Side-chain substitutions in a minibinder against an archaeal THUMP domain-containing protein

Target, a THUMP domain-containing protein from Candidatus Lokiarchaeota archaeon (possibly a single domain): MNANRPLYVAKWSGRIKPYLRVESFSVENAIEDVLARISQDDEGSLKIYKVNLISGDRKLVKRILILTELFLTEREEKAIVHQKF

Starting binder, 94 residues: MSIVEKAKLMGNVTRKLLKQGIFNLEELVNKAMDEGEDVVGGDVFLEVLKYVLERFKDMLKNADNIEDEDMKEFVKDVLTKSIKIIEKRIKELQ

A model of the two together, with the target as the first chain:
């Protein structure tokens, strides 16, 4: 099995599409997949977790606020957070 | 094309930058404005930025309605910083 490849889970919570979950092997692809599935007019937040495939543990690695005019993200330095949005 | 529609073109620029892995807030907002000026047109760019600024200020005001304290703090922090960056650019353009 490809246990070396990190798995990322992206959870979207938005105004038009209230919930979307995607999985990907990169943060950039997870973002692209979410953006492809929400309306250009949607706004909300995207949380991206790195998943340990053996333990099942999740680590929040990116949090992005998405607005129609500008997409905003927090700094790349992260705290480990296991929270619902 | 309306100011609202032009502001959405800037959102598309930001979407492109996010896909390229630009996640630093200050870098993202400044690059989005740099590229956005070319996309929306220099003659109306200031008006577009003022519209976006008013939108962000309104969202910041409404952020107090967010129940999740961690999300409220995140949204307020990101909007506050972004407003400051946009205000600086507007000042430079005037």

The site centered on the target's strands and loops from Lys62 to Leu72, flanked by helical Ile31 and Leu35 and by Gln40 and Asp41 in a loop. The binder's first helix lay against Leu35, Glu69 and Leu70 of the target, its third against Leu67 and Glu69, and its fourth against Arg63, Ile64 and Leu65. All structures and effects on binding were computed, not measured. Each variant was built on and compared with the running best, initially the starting binder.

The first variant had serine in place of Asn24, a binder loop residue with no consistent target contact. Checked in silico, it looked like a wash and was not kept. Serine made no lasting contact either, so exchanging these small polar side chains probably mattered little to the interface.

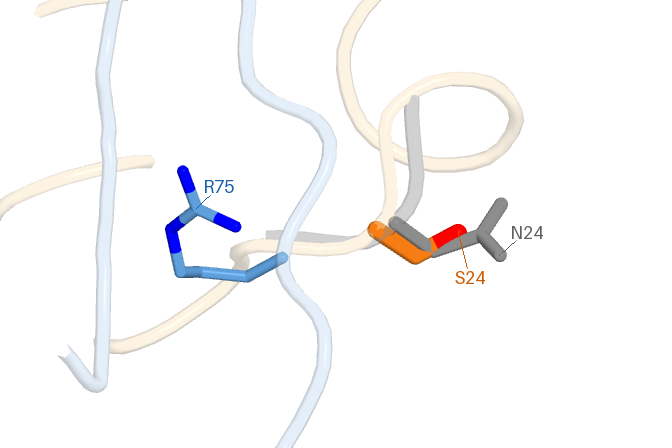
Serine in place of Asn24 near target Arg75, with the old side chain gray, the new one orange and target residues blue. Here and below, any dashes link polar atoms that lie close in one sampled model; the description keeps to bonds found in a majority of the models.

In the same loop, serine in place of Gly21 was combined with tyrosine in place of Phe23. Gly21 had grazed the target's Glu28, and Phe23 had rested against its Val27, Ile31 and Lys62. The predicted verdict was strongly detrimental. No reliable binding arrangement emerged. Glycine allows backbone angles that serine disfavors, so the loop may have been strained, but the two substitutions could not be separated.

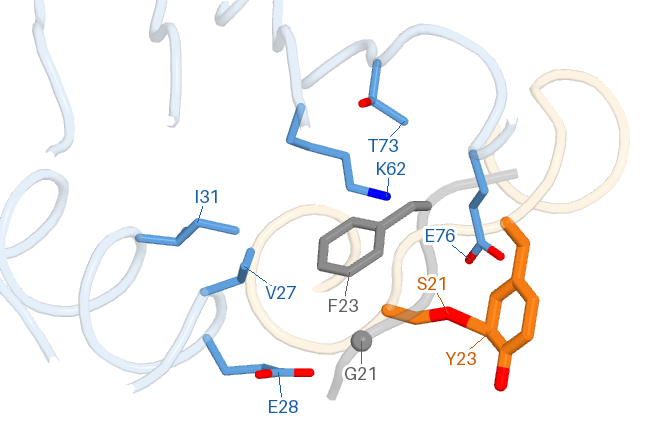
Ser21 and Tyr23, overlaid on the earlier complex, with target Val27, Glu28, Ile31 and Lys62.

Leucine was introduced in place of Asp70, which had hydrogen-bonded from the binder's fourth helix to the target's Gln83. Under this substitution, predicted binding was essentially unaffected. Leucine lost that bond and only brushed the target's Arg63, suggesting that the bond contributed little.

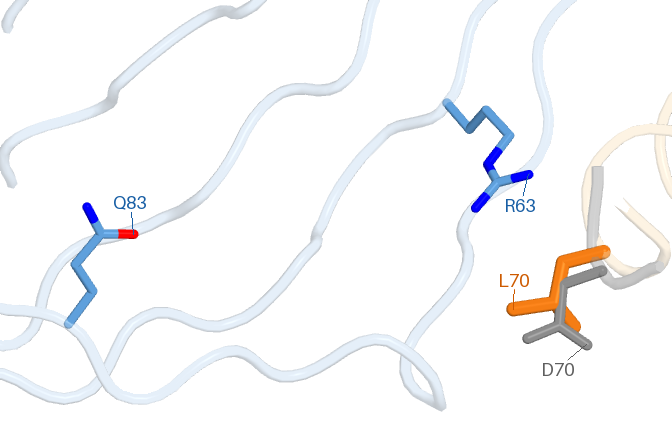
Leucine in place of Asp70, with target Arg63 and Gln83.

Another variant carried phenylalanine in place of Ala7 and arginine in place of Gly21. Ala7, in the first helix, had lain against the target's Glu69, while Gly21 had only skimmed its Glu28. In silico, the pair looked like a downgrade. The binder could not be placed with confidence. Either crowding by the new ring or the loss of the loop glycine could have been responsible.

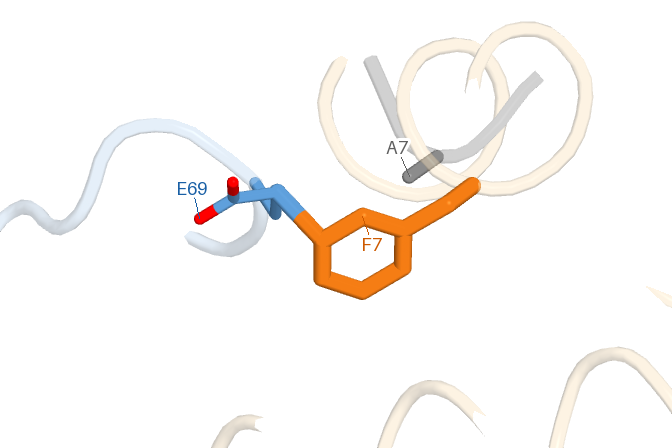
Phenylalanine in place of Ala7, with target Glu69.

Glutamate was tested in place of Asp70, the binder's hydrogen-bond partner for target Gln83. The computed effect was inconsequential. The longer side chain brought its negative charge near the target's Glu76 without evident cost. Together with the leucine variant, this suggested a permissive position.

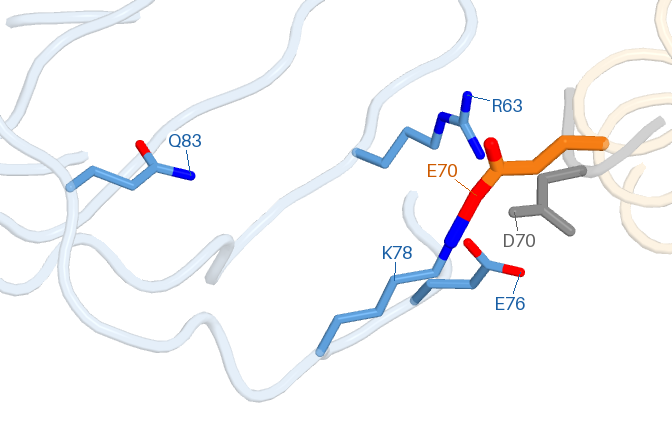
Glutamate in place of Asp70, with target Arg63, Glu76 and Gln83.

In the third helix, phenylalanine was put in place of Arg55, which had lain along the target's Glu69 and formed a salt bridge with it. Modelled binding was worse, and the position of the binder became uncertain. An aromatic ring supplies bulk but no positive charge, so the likely cause was the loss of a partner for this acidic target loop.

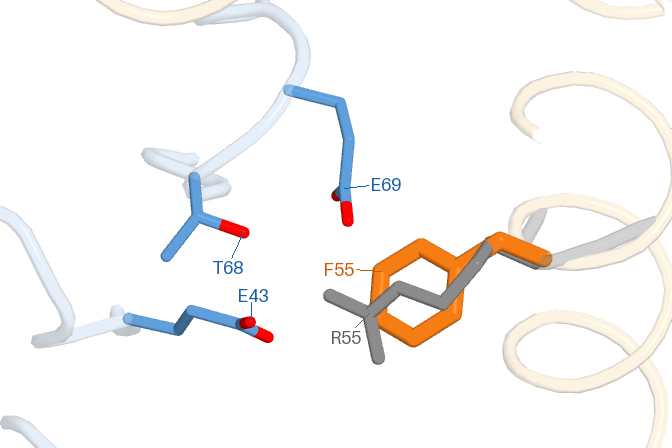
Phenylalanine in place of Arg55, overlaid on the earlier complex, with target Glu43, Thr68 and Glu69.

The next variant had phenylalanine in place of Asn24, which had not engaged the target consistently. Checked in silico, it looked like a large downgrade. No dependable model of the complex was obtained. Since serine had been tolerated, a bulky hydrophobic ring may have disturbed the loop or obstructed its approach to the target.

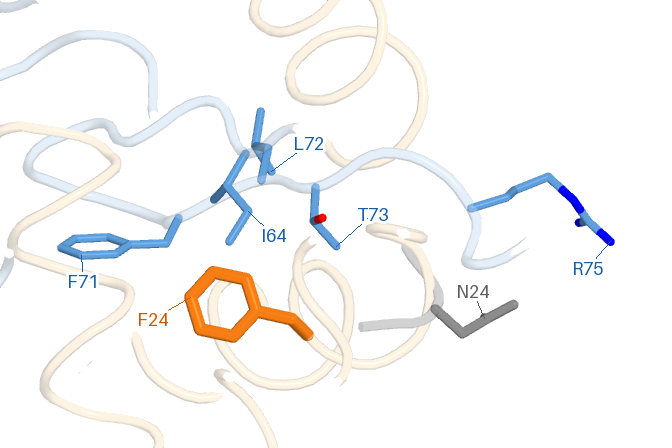
Phenylalanine in place of Asn24, overlaid on the earlier complex, with target Phe71, Leu72, Thr73 and Arg75.

Tryptophan was substituted in place of Phe23, whose ring had touched the target's Val27, Ile31 and Lys62. The predicted verdict was neutral, and the starting binder remained the running best. Tryptophan kept those contacts and also reached the target's Glu28. The patch apparently had room for a larger ring but offered no reward for it.

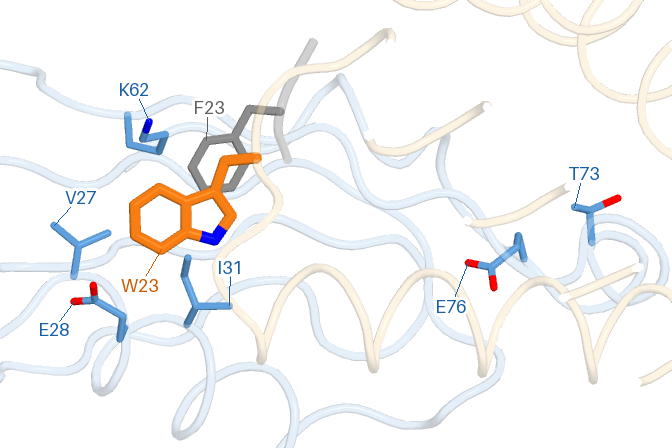
Tryptophan in place of Phe23, with target Val27, Glu28, Ile31 and Lys62.

Arginine in place of Lys16, in the first helix, was paired with asparagine in place of Asp77, in the fourth. Neither original residue had been in regular contact with the target. Under this pair, predicted binding was better, and the variant became the running best. Arg16 still stood clear of the target, whereas Asn77 hydrogen-bonded to its Glu74. A neutral amide can donate a hydrogen bond to a carboxylate that aspartate would repel, which offered a plausible reason, although neither substitution was tested alone.

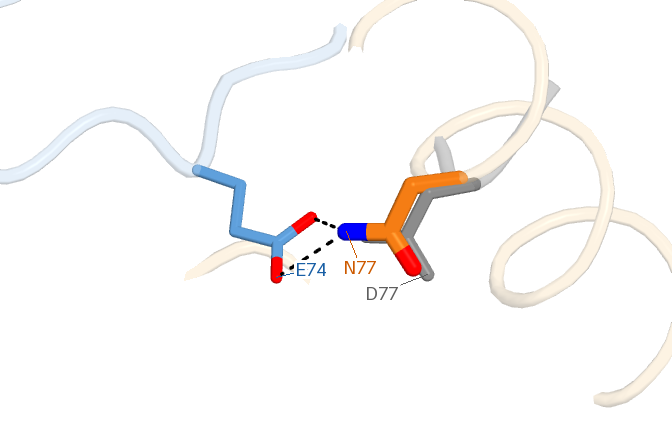
Asparagine in place of Asp77, with target Glu74.

Serine was then tried in place of Thr14, which had sat against the target's Leu70 from the first helix. In silico it looked like an upgrade, and it was carried forward. Serine preserved the Leu70 contact and added a hydrogen bond to the backbone of target Phe71. Removing threonine's methyl group may have freed the hydroxyl to reach the edge of that strand.

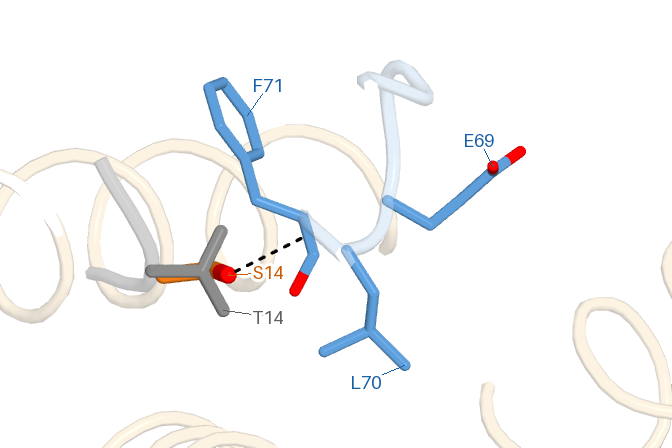
Serine in place of Thr14, with target Glu69, Leu70 and Phe71.

Tyrosine in place of Phe23 was examined on its own, at the position facing the target's Val27, Ile31 and Lys62. The computed effect was detrimental. Tyrosine retained Ile31 and Lys62 but not Val27. Elsewhere, binder Arg15 gained a hydrogen bond to the backbone of target Gln40, and binder Leu79 moved from target Leu65 to Leu72. The added hydroxyl may have altered how this particular design was seated.

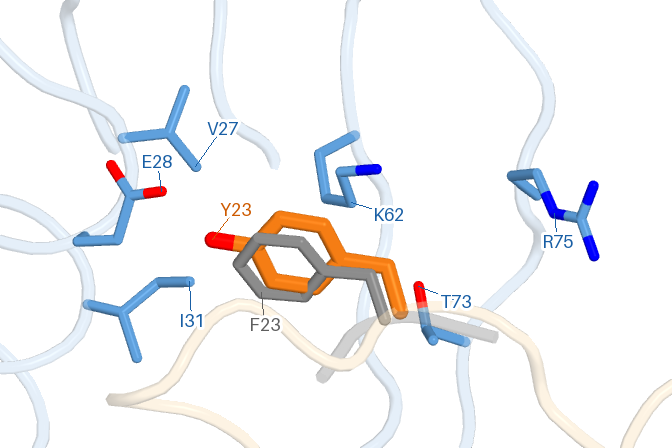
Tyrosine in place of Phe23, with target Val27, Ile31 and Lys62.

Methionine in place of Val29, in the second helix, was combined with asparagine in place of Ile86, in the fourth. Both original residues had lightly touched the target's Leu70, and Val29 also its Leu72. Modelled binding was much worse. Met29 met the target's Phe71, Asn86 held no contact, and the binder shifted. Its Arg15 left target Leu35 for Gln40 and Asp42, and the hydrogen bonds from its Gly11 and Ser14 to the target backbone disappeared. A longer side chain at one position, or a polar one at the other, may have upset the helix packing that supported those bonds.

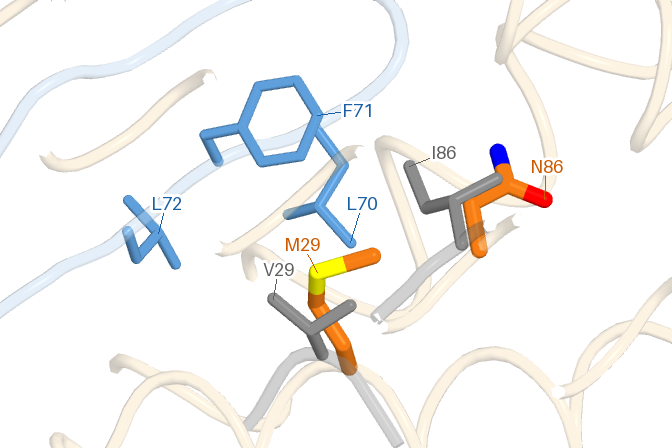
Methionine in place of Val29 and asparagine in place of Ile86, with target Leu70, Phe71 and Leu72.

Histidine was tested in place of Phe23, again the ring lying on the target's Val27, Ile31 and Lys62. Checked in silico, it looked like a downgrade. Histidine touched Glu28 and Lys62 of the target but left both aliphatic residues, while binder Asn12 gained a hydrogen bond to target Gln40. The smaller, more polar ring probably covered the hydrophobic patch less well.

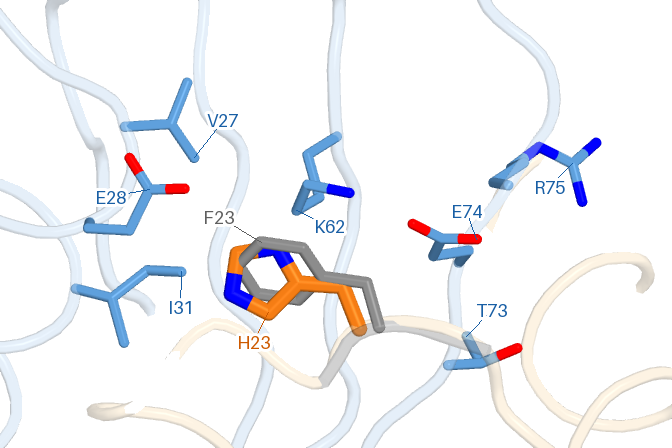
Histidine in place of Phe23, with target Val27, Glu28, Ile31 and Lys62.

Aspartate was introduced in place of Asn24, the loop residue without a regular target partner. The predicted verdict was beneficial, and this variant became the running best. Asp24 lay near the like-charged Glu74 of the target, so its own contacts did not explain the gain. Binder Ala7 now touched target Glu69, and binder Phe56 reached target Leu72, which suggested an indirect effect on the fit.

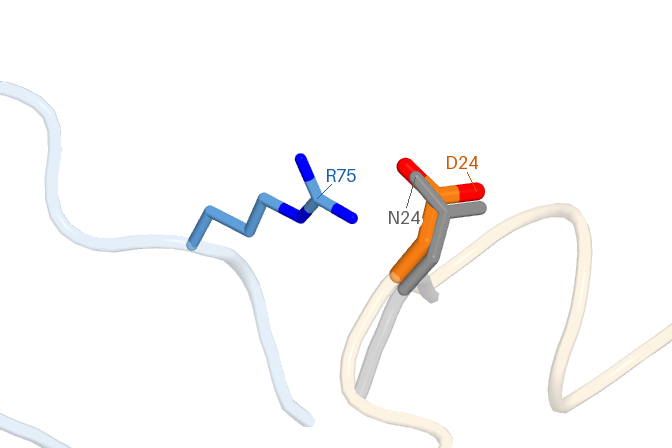
Aspartate in place of Asn24, with target Arg75.

Tyrosine in place of Phe23 was retested in this background, where phenylalanine touched the target's Val27, Glu28, Ile31, Lys62 and Thr73. Predicted binding was about the same, and phenylalanine was retained. Tyrosine kept only Ile31 and Lys62, as it had before. Its effect therefore seemed to depend on the surrounding sequence, and the loss of Val27 could not by itself explain the earlier result.

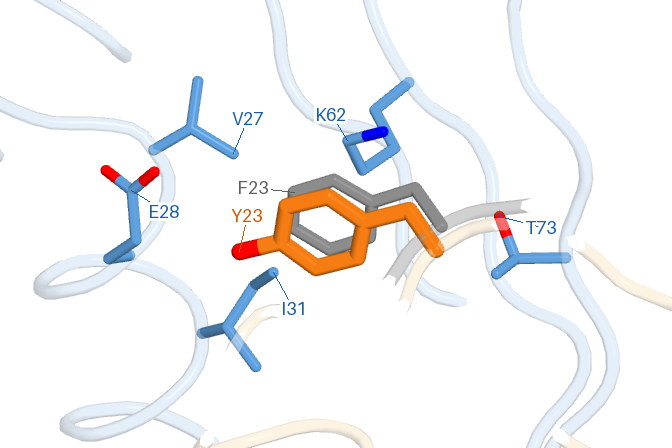
Tyrosine in place of Phe23, with target Val27, Glu28, Ile31, Lys62 and Thr73.

In the third helix, leucine in place of Val52 accompanied tryptophan in place of Phe56. Val52 had touched the target's Glu69, and Phe56 had nestled among its Leu67, Leu70 and Leu72. In silico, the pair looked like a major downgrade. Leu52 still met Glu69, but Trp56 kept only Leu70, and the binder was displaced. Its Met10 and Leu18 parted from target Leu70 and Ile31, respectively, and its Ser14 lost the bond to the target backbone. The combined bulk probably exceeded the space available.

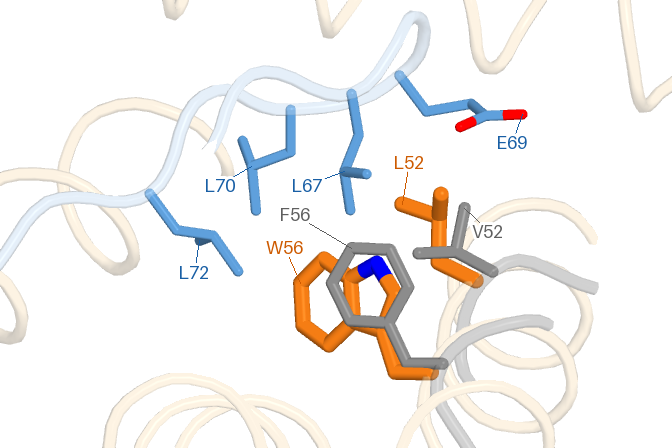
Leucine in place of Val52 and tryptophan in place of Phe56, with target Leu67, Glu69, Leu70 and Leu72.

Another variant had aspartate in place of Met10 and arginine in place of Met71. Met10, in the first helix, had covered the target's Leu70, and Met71, in the fourth, had leaned on its Ser45 and Lys47. The computed effect was strongly detrimental, and no credible placement of the binder was found. Either substitution could have been at fault, as one set a charge against a hydrophobic residue and the other set a positive charge beside a lysine.

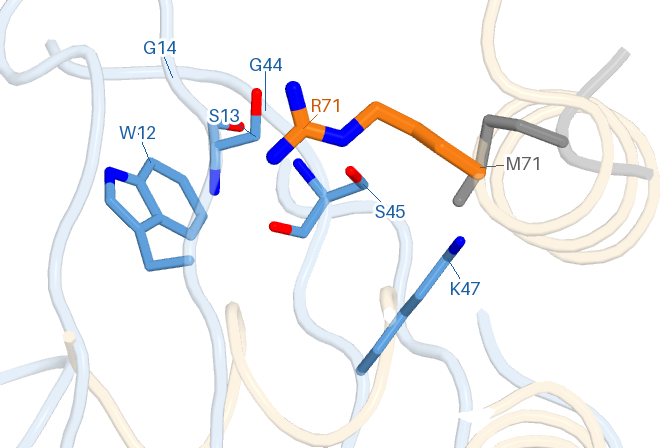
Arginine in place of Met71, overlaid on the earlier complex, with target Ser45 and Lys47.

Glutamate in place of Lys19 was paired with aspartate in place of Met71. Lys19, in the first helix, had rested on the target's Leu35, and Met71 on its Ser45 and Lys47. Under this pair, predicted binding was better, and both substitutions were kept. Glu19 maintained the Leu35 contact, and Asp71 formed salt bridges with the target's Lys47 and Arg63, although binder Phe23 lost contact with target Val27. Charge complementarity at this basic patch was a likely reason, but its contribution was not separated from that of Glu19.

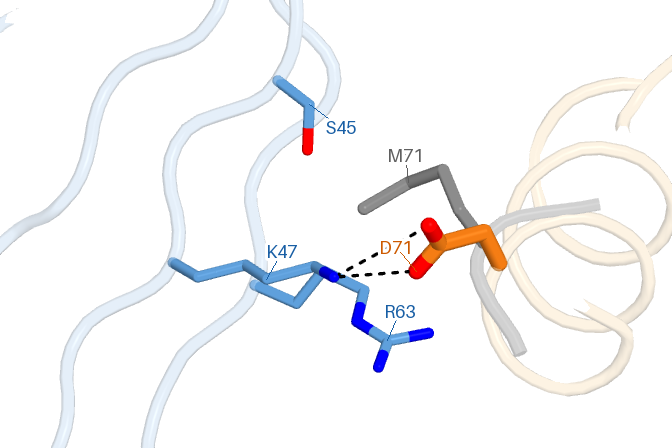
Aspartate in place of Met71, with target Ser45, Lys47 and Arg63.

That variant was the best overall, with a confidently modelled interface and far better predicted binding than the starting binder. It carried Ser14, Arg16, Glu19, Asp24, Asp71 and Asn77.

Final binder: MSIVEKAKLMGNVSRRLLEQGIFDLEELVNKAMDEGEDVVGGDVFLEVLKYVLERFKDMLKNADNIEDEDDKEFVKNVLTKSIKIIEKRIKELQ

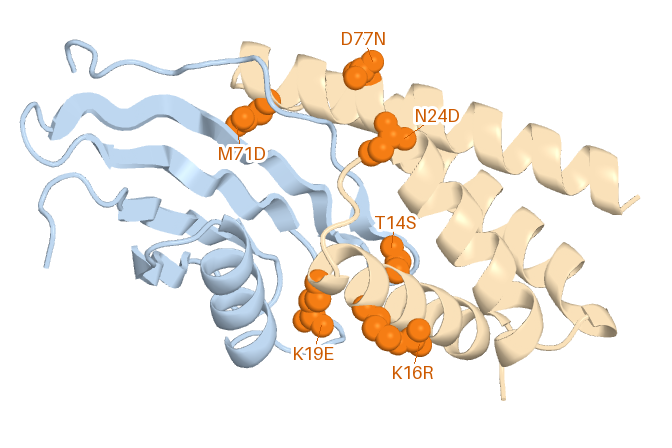
The final complex, with the target pale blue, the binder pale orange and side chains that differ from the start as orange spheres.

Overall, the predictions favored closely fitted hydrophobic cover for the target's strands. In the final model, binder Met10 and Phe56 covered target Leu70, Phe56 and Met59 covered Leu67, and Leu18 and Leu28 met Phe71, while binder Phe74, Val75, Val78 and Leu79 gathered on target Leu65. The target backbone was held at Glu69 by binder Gly11 and at Phe71 by binder Ser14, which was preferred to threonine. Binder position 23 suited a large hydrophobic ring against target Ile31 and Lys62: phenylalanine and tryptophan were comparable, tyrosine depended on context, and histidine fared worse.

Around this core, the predictions favored matched charges, above all arginine at binder position 55 for the target's Glu69 and Glu43. Aspartate at 71, facing the target's Lys47 and Arg63, and asparagine at 77, near its Glu74, were supported only as members of pairs. Binder position 24 did best with aspartate, and position 70 accepted both alternatives tried. The predictions argued against phenylalanine at 24 or 55 and, on the evidence of paired substitutions only, against replacing Gly21, enlarging Val52 and Phe56, combining Met29 with Asn86, or combining Asp10 with Arg71.